Designing a minibinder against a COQ10 START domain protein

The surface this binder covers is a largely hydrophobic helix, bordered by loops and strands that carry several charged side chains. It belongs to the target, a coenzyme Q-binding protein COQ10 START domain-containing protein from Bacteroidota. The binder is a helical protein of 84 residues.

Target sequence: MTKFESRIGKLNTSEEKAFSFLSDFRNFSRFIPPDKINEWEASAEQCKFTVEGVGKVGLKIIEKEPNKLVKITGDSTAGLEFFFWIQIKEIEQKDTRVKLTIKADLNPMMKMVAAKPLKSFVNMMVDKIEKYSFD

Starting binder: DKDDDIFYILISKLFSLYKEVKKLIKKGPDPKEVKSFLEILFFIFYAFADDVKDKKEKELYKKEVDRVRSELIGLLKPKKKKDQ

Computed backbone of the complex, before any changes:
Amino acid sequence: MTKFESRIGKLNTSEEKAFSFLSDFRNFSRFIPPDKINEWEASAEQCKFTVEGVGKVGLKIIEKEPNKLVKITGDSTAGLEFFFWIQIKEIEQKDTRVKLTIKADLNPMMKMVAAKPLKSFVNMMVDKIEKYSFD
Amino acid sequence: DKDDDIFYILISKLFSLYKEVKKLIKKGPDPKEVKSFLEILFFIFYAFADDVKDKKEKELYKKEVDRVRSELIGLLKPKKKKDQ
């Protein structure tokens, strides 16, 4: 299994607010390109959608550590096993750090192709999370 | 301005992906597995369009991603052998 980690993001909020937002798939539709998906359905711990060219994709939370960790896995007809998780840590009052990780089962050739795109993807996700205005 | 450079950076990354995928296809892995993997990568590259602030450049980038996707997915289909 190969890991791709984001940079450390900084949120001007508490770890509780960050965790509440990031542990609820109903908040995630804003991170997904609407042109390439349809049939978006989400609850707090699971979502489903159809990706053009790929088919049905499901994501579900498989592990939570309150205010610290959200671990997600995918279920798709593509058959690629992957995990996605979000680590959260408040280091000072309303100064919370986040890191995103993708872990995927990639053969060496796929790893060569995917390494830079996946790294860029997790960094983009952090960028989007940092731009969200927490109340 | 870095915002103006983001389009060209993304096009360059897309071209790099194109070259790497062509190498992968020539190796001859299972076309179904490679197709699904590539569609996920193109979905990721399509998502990068959100970093492009200029609407015209954003749409040009999206079209280029779709063009590259169509070309590479087309290469995964095995050529038919001559009919017996």

Every structure and binding outcome here is a computer prediction, and none is a laboratory measurement. Each variant is built from and compared with the current lead, which at first is the starting binder. All substitutions are in the binder.

1. Q: F45, in the binder's second helix, rests against the target's P117. How does F to D at position 45 alter recognition of the target? A: Predicted recognition worsens sharply, and the lead stays. The model cannot place the variant reliably. Aspartate probably fails because it puts a charge where an aromatic ring covers a nonpolar proline.

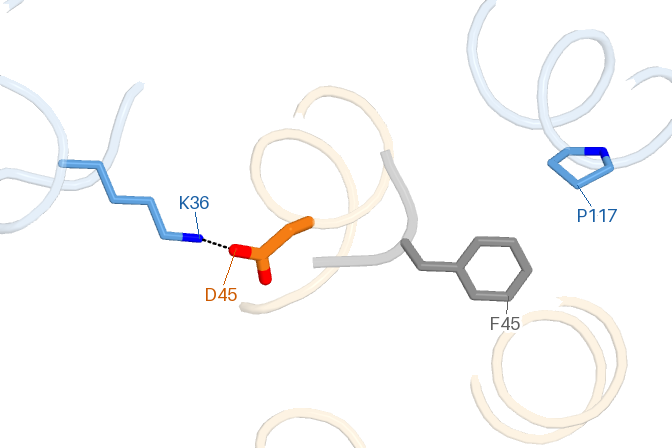
F to D at position 45 beside target K36 and P117, with the old side chain gray, the new one orange and target residues blue. The close-ups each come from a single predicted structure, whose polar contacts are dashed; the description keeps to bonds found in a majority of the models.

2. Q: In the second helix, S36 touches target A78, F37 nestles among target L80, L106, M110, V113 and A114, and I44 meets target F121. Is a variant with S to N at position 36, F to I at position 37 and I to T at position 44 worth pursuing? A: No, it is predicted to bind far worse and is dropped. No dependable binding geometry emerges. Smaller side chains at 37 and 44 plausibly weaken the hydrophobic contact, though no single substitution can be blamed.

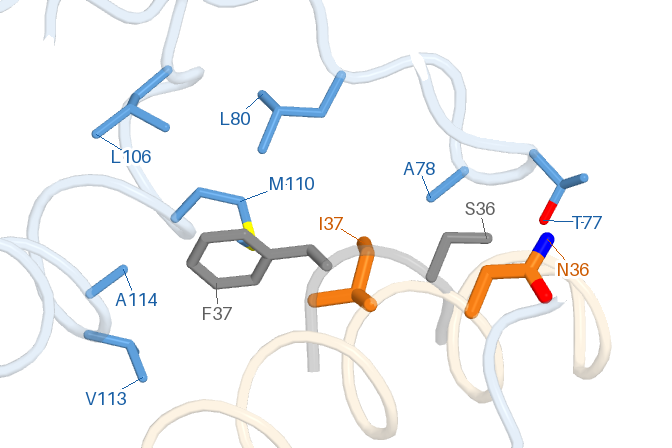
S to N at position 36 and F to I at position 37, with target A78, L80, L106 and M110.

3. Q: E33, early in the second helix, lies against target M110. Does E to K at position 33 improve or worsen binding? A: Neither; the prediction looks neutral, so the lead stays. Lysine keeps M110 and also reaches target L80. The contact seems to use the side chain's carbon stem, which would explain why reversing the charge matters little.

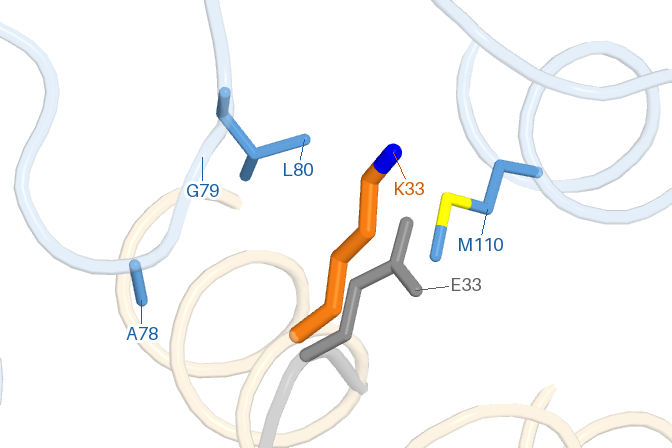
E to K at position 33, with target L80 and M110.

4. Q: I44 contacts target F121 from the middle of the second helix. Is I to P at position 44 something I'd regret ordering? A: Probably; predicted binding gets much worse, and the lead stays. Proline still touches F121, but binder E39 loses target G53 and binder F43 loses target K36. Lacking a backbone NH for helical hydrogen bonding, proline likely distorts the main binding helix.

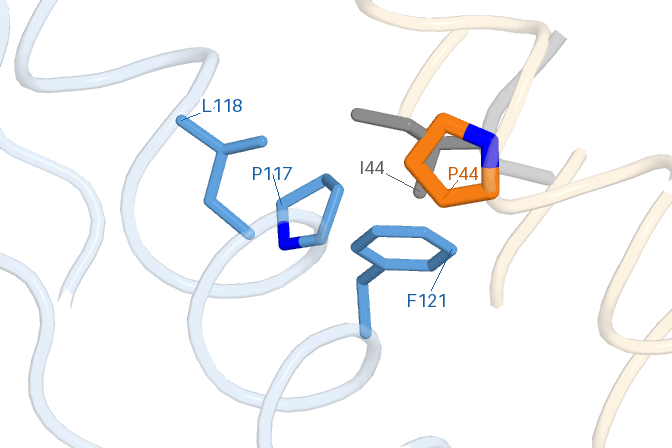
I to P at position 44, with target P117, L118 and F121.

5. Q: D50, late in the second helix, forms a salt bridge with target K128. How does D to K at position 50 alter recognition? A: Modelled recognition deteriorates greatly, and the substitution is discarded. The lysine instead hydrogen-bonds to the backbone of target S29, R30 and I32. These bonds apparently cannot make up for losing the salt bridge and bringing a positive charge near K128.

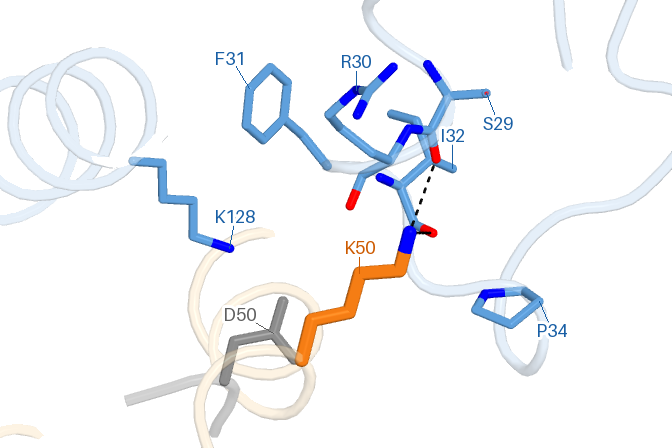
D to K at position 50, with target S29, R30, I32 and K128.

6. Q: K13, in the first helix, hydrogen-bonds to target S120, while S36 meets target A78 and F37 fills the patch around target M110. Is K to L at position 13, with S to A at position 36 and F to L at position 37, worth pursuing? A: No, predicted binding is worse, so the lead stays. L13 meets target K116 and P117, and A36 keeps A78. L37 holds only M110 and V113, and binder Y46 loses its hydrogen bond to target D35. The thinner coverage at 37 is a plausible cause, but is not isolated.

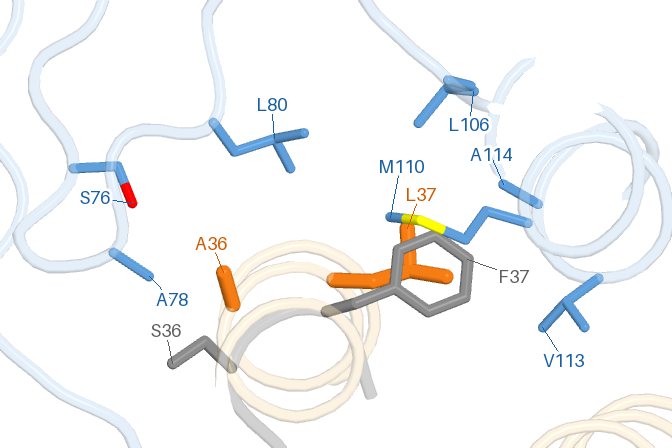
S to A at position 36 and F to L at position 37, with target A78, L80, M110 and V113.

7. Q: Binder L41 and F45 touch target A114 and P117 respectively, and R69, in the third helix, grazes target G53. Do L to F at position 41, F to L at position 45 and R to H at position 69 together improve or worsen binding? A: They worsen it greatly in the prediction and are dropped. The model finds no convincing placement. Extra bulk at 41 and less at 45 may spoil the fit against the target helix, although the effects cannot be separated.

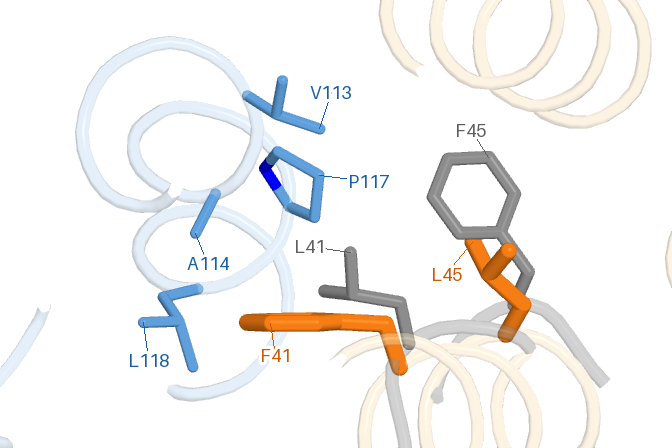
L to F at position 41 and F to L at position 45, with target A114, P117 and L118.

8. Q: Binder L24, in the first helix, touches target M109 and V113, E33 touches target M110, and I40 touches target V54. Would I regret ordering L to F at position 24, E to R at position 33 and I to F at position 40? A: Probably; computed binding gets worse, and the lead stays. F24 meets M109 and M110, R33 adds a salt bridge to target D105, and F40 shifts to target L80 and L118. Binder F43 loses target K36, and Y46 loses target D35. The larger side chains may unsettle the fit despite their new contacts.

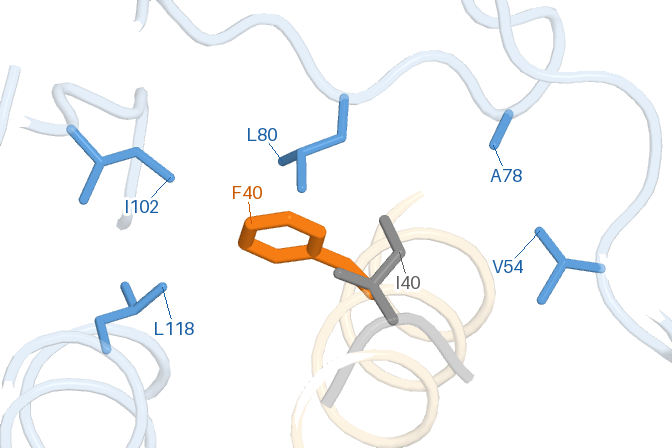
I to F at position 40, with target V54, L80 and L118.

9. Q: D51, at the far end of the second helix, only brushes target M124. How does D to W at position 51 alter recognition? A: Predicted recognition is essentially unchanged, so the lead stays. Tryptophan lies against target S120 and M124 and hydrogen-bonds to target D127. The contacts do not explain why this brings no gain.

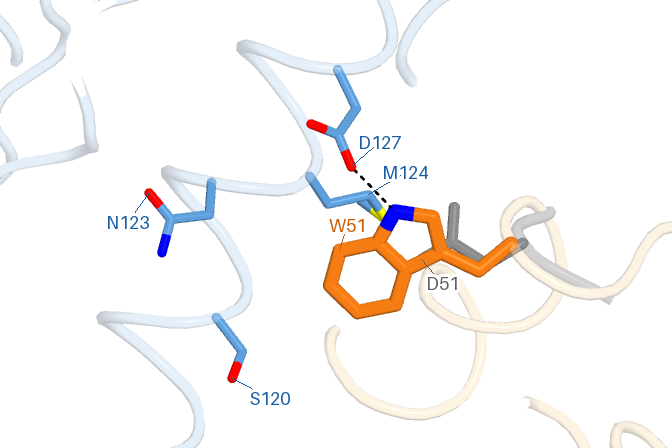
D to W at position 51, with target S120, M124 and D127.

10. Q: K27, at the end of the first helix, leans on target M109. Is K to R at position 27 worth pursuing? A: Not for binding, which is predicted to stay about the same, and the lead is kept. Arginine also leans on M109. Both side chains are long and positive, so they probably do the same job.

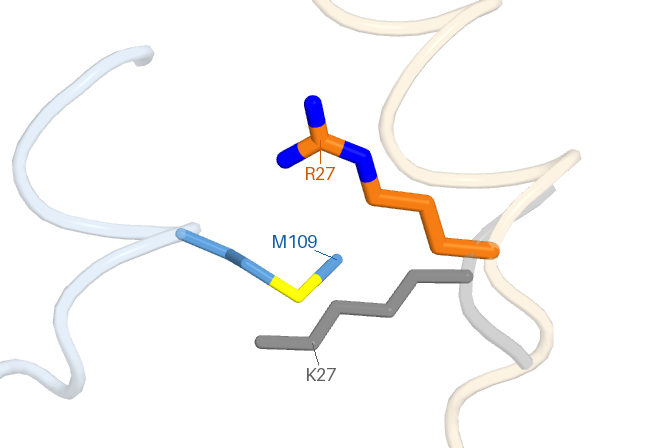
K to R at position 27, with target M109.

11. Q: Binder D51 makes only glancing contact with target M124. Does D to Q at position 51 improve or worsen binding? A: It improves predicted binding, and this variant becomes the current lead. Glutamine settles against M124. A longer, uncharged side chain may suit that methionine, but tryptophan also removes the charge without helping, so size or flexibility probably matters too.

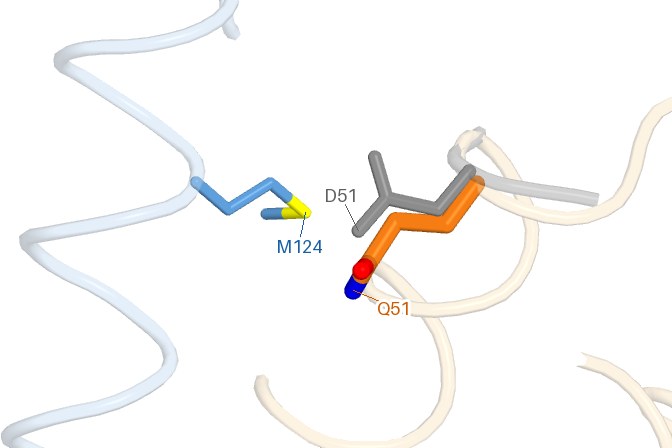
D to Q at position 51, with target M124.

12. Q: In the current lead, K13, L17 and E33 only skim target S120, V113 and M110 respectively. Would I regret ordering K to L at position 13, L to F at position 17 and E to R at position 33? A: No, predicted binding improves, and all three join Q51 in the lead. L13 meets target K116, F17 covers target V113 and P117, and R33 rests on M110. Binder V21, F37 and L41 gain target V113, L80 and L118 respectively, although Y46 loses target D35. Fuller hydrophobic coverage is a likely reason, but no substitution earns the credit alone.

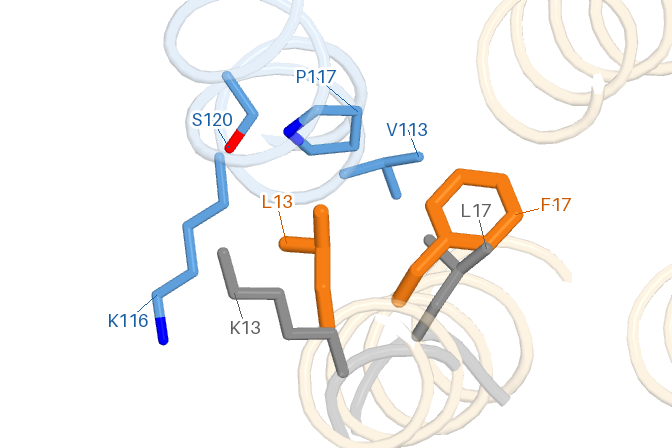
K to L at position 13 and L to F at position 17, with target V113, K116, P117 and S120.

13. Q: Binder L13 now lies along target K116. How does L to V at position 13 alter recognition? A: Recognition is predicted to worsen, so leucine stays. Valine still touches K116, and binder S16 gains a hydrogen bond to it, but binder F17 loses target P117. Shorter and less favorable in helices, valine may subtly shift the first helix.

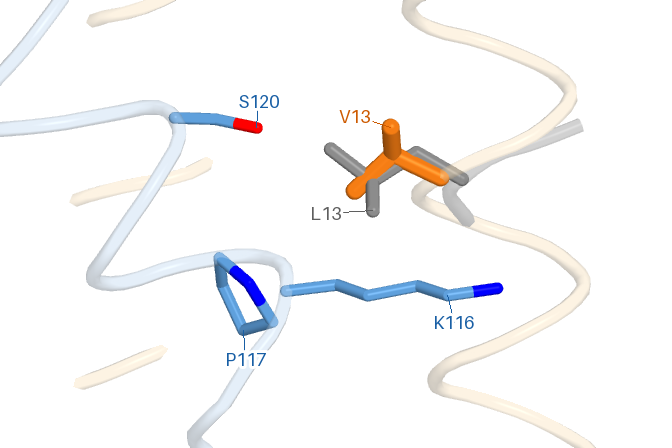
L to V at position 13, with target K116, P117 and S120.

14. Q: K53, in the loop after the second helix, sits near the similarly charged target K131. Is K to F at position 53 worth pursuing? A: No, it is expected to bind far worse, and the lead stays. The model cannot settle on a bound arrangement. Removing a repulsion might seem helpful, and the contacts do not explain the loss.

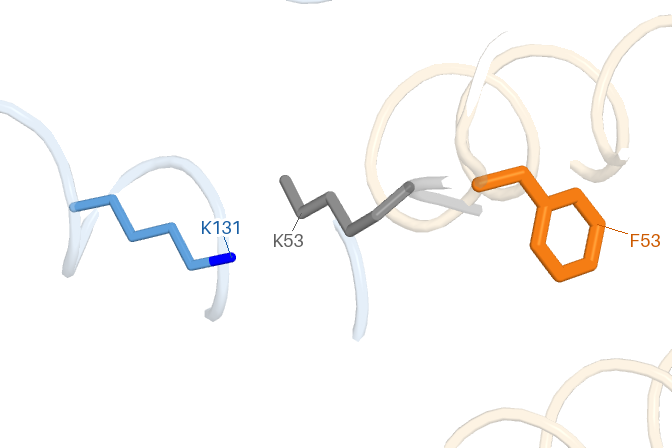
K to F at position 53 near target K131, with the variant laid onto the earlier design's pose.

15. Q: Binder S36 touches target A78, F37 fills its hydrophobic patch, and A47 meets target P33. Do S to A at position 36, F to L at position 37 and A to F at position 47 improve or worsen binding? A: They worsen modelled binding and are dropped. F47 reaches target I32, P33, F121 and M124, but A36 makes only faint contact, L37 loses target V113 and A114, and binder F17 loses target P117. The added contacts may not offset this looser hold on the target helix.

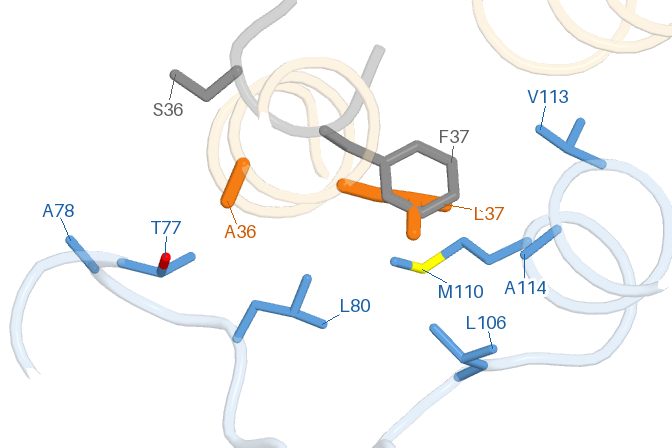
S to A at position 36 and F to L at position 37, with target A78, L80, V113 and A114.

16. Q: Binder S16 grazes target K116, F37 spans the patch around target M110, and R69 now forms a salt bridge with target E52. Would I regret ordering S to E at position 16, F to L at position 37 and R to Y at position 69? A: Probably; predicted binding declines, and the lead stays. E16 pairs with K116 and binder R33 with target D105, but Y69 trades E52 for target V54, and L37 keeps only target L80 and M110. The smaller side chain at 37 and the lost E52 bridge are both plausible causes.

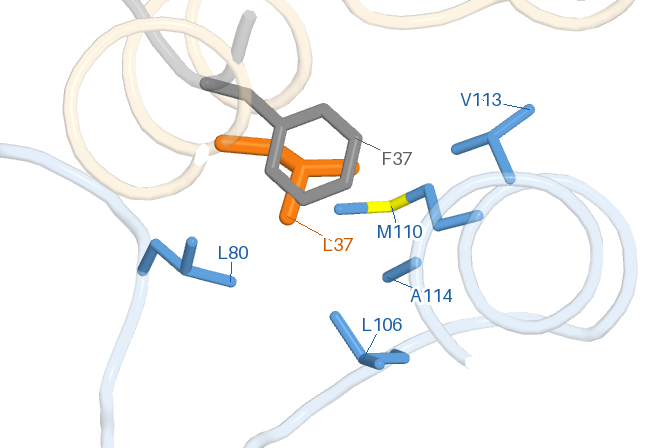
F to L at position 37, with target L80, L106, M110, V113 and A114.

17. Q: Binder F17 covers target V113 and P117, E20 touches target M112 and V113, and D66, in the third helix, has no steady partner in this lead. How do F to H at position 17, E to D at position 20 and D to E at position 66 alter recognition? A: Predicted recognition worsens severely, and the lead stays. H17 keeps both partners and hydrogen-bonds to the V113 backbone, while E66 pairs with target K36. D20 hardly reaches its partners, and binder V21 and L24 lose V113. A more polar ring and a shorter acid may suit this hydrophobic surface poorly.

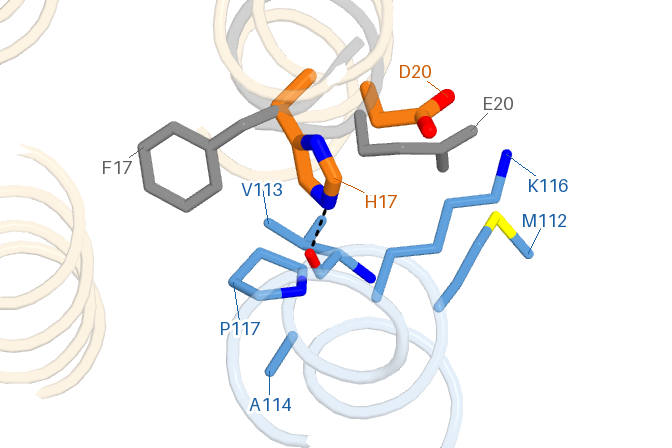
F to H at position 17 and E to D at position 20, with target M112, V113 and P117.

The best design overall is variant 12, which carries L13, F17, R33 and Q51. It is predicted to bind far better than the starting binder, with a confidently modelled interface.

Final binder: DKDDDIFYILISLLFSFYKEVKKLIKKGPDPKRVKSFLEILFFIFYAFADQVKDKKEKELYKKEVDRVRSELIGLLKPKKKKDQ

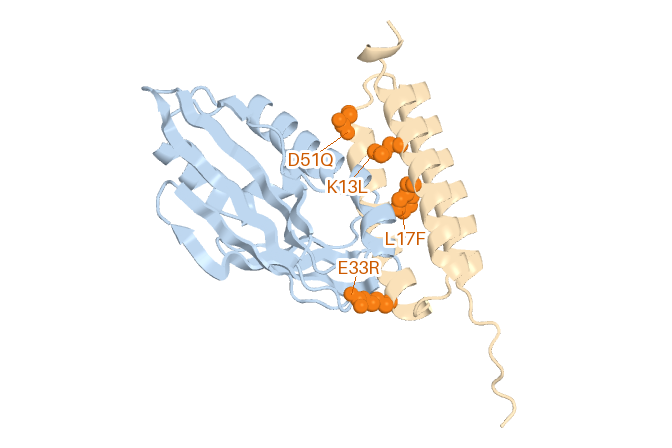
The whole final complex, with the target pale blue, the binder pale orange and side chains that differ from the start as orange spheres.

The predictions favor hydrophobic coverage of the target helix. Binder F37, L41, I44, F45 and F48 form the core, covering target residues from M110 to M124, while F43 reaches the region around target P33 and V51. Phenylalanine looks preferable at 37: every variant replacing it fares worse, though each carries other substitutions too. In the first helix, leucine is favored over valine at 13, and F17, E20, V21 and L24 together cover target V113.

At the edges, the predictions favor aspartate at 50 opposite target K128, glutamine at 51 against target M124, and keeping lysine at 53. Binder K62 and R69 pair with target D35 and E52, though neither is tested alone. Positions 27 and 33 tolerate the long, charged alternatives tried singly.

The predictions argue against aspartate at 45, proline at 44, a charge reversal at 50 and phenylalanine at 53. They also caution against trading hydrophobic fit for extra salt bridges or hydrogen bonds, since several variants gain such bonds and are still predicted to bind worse.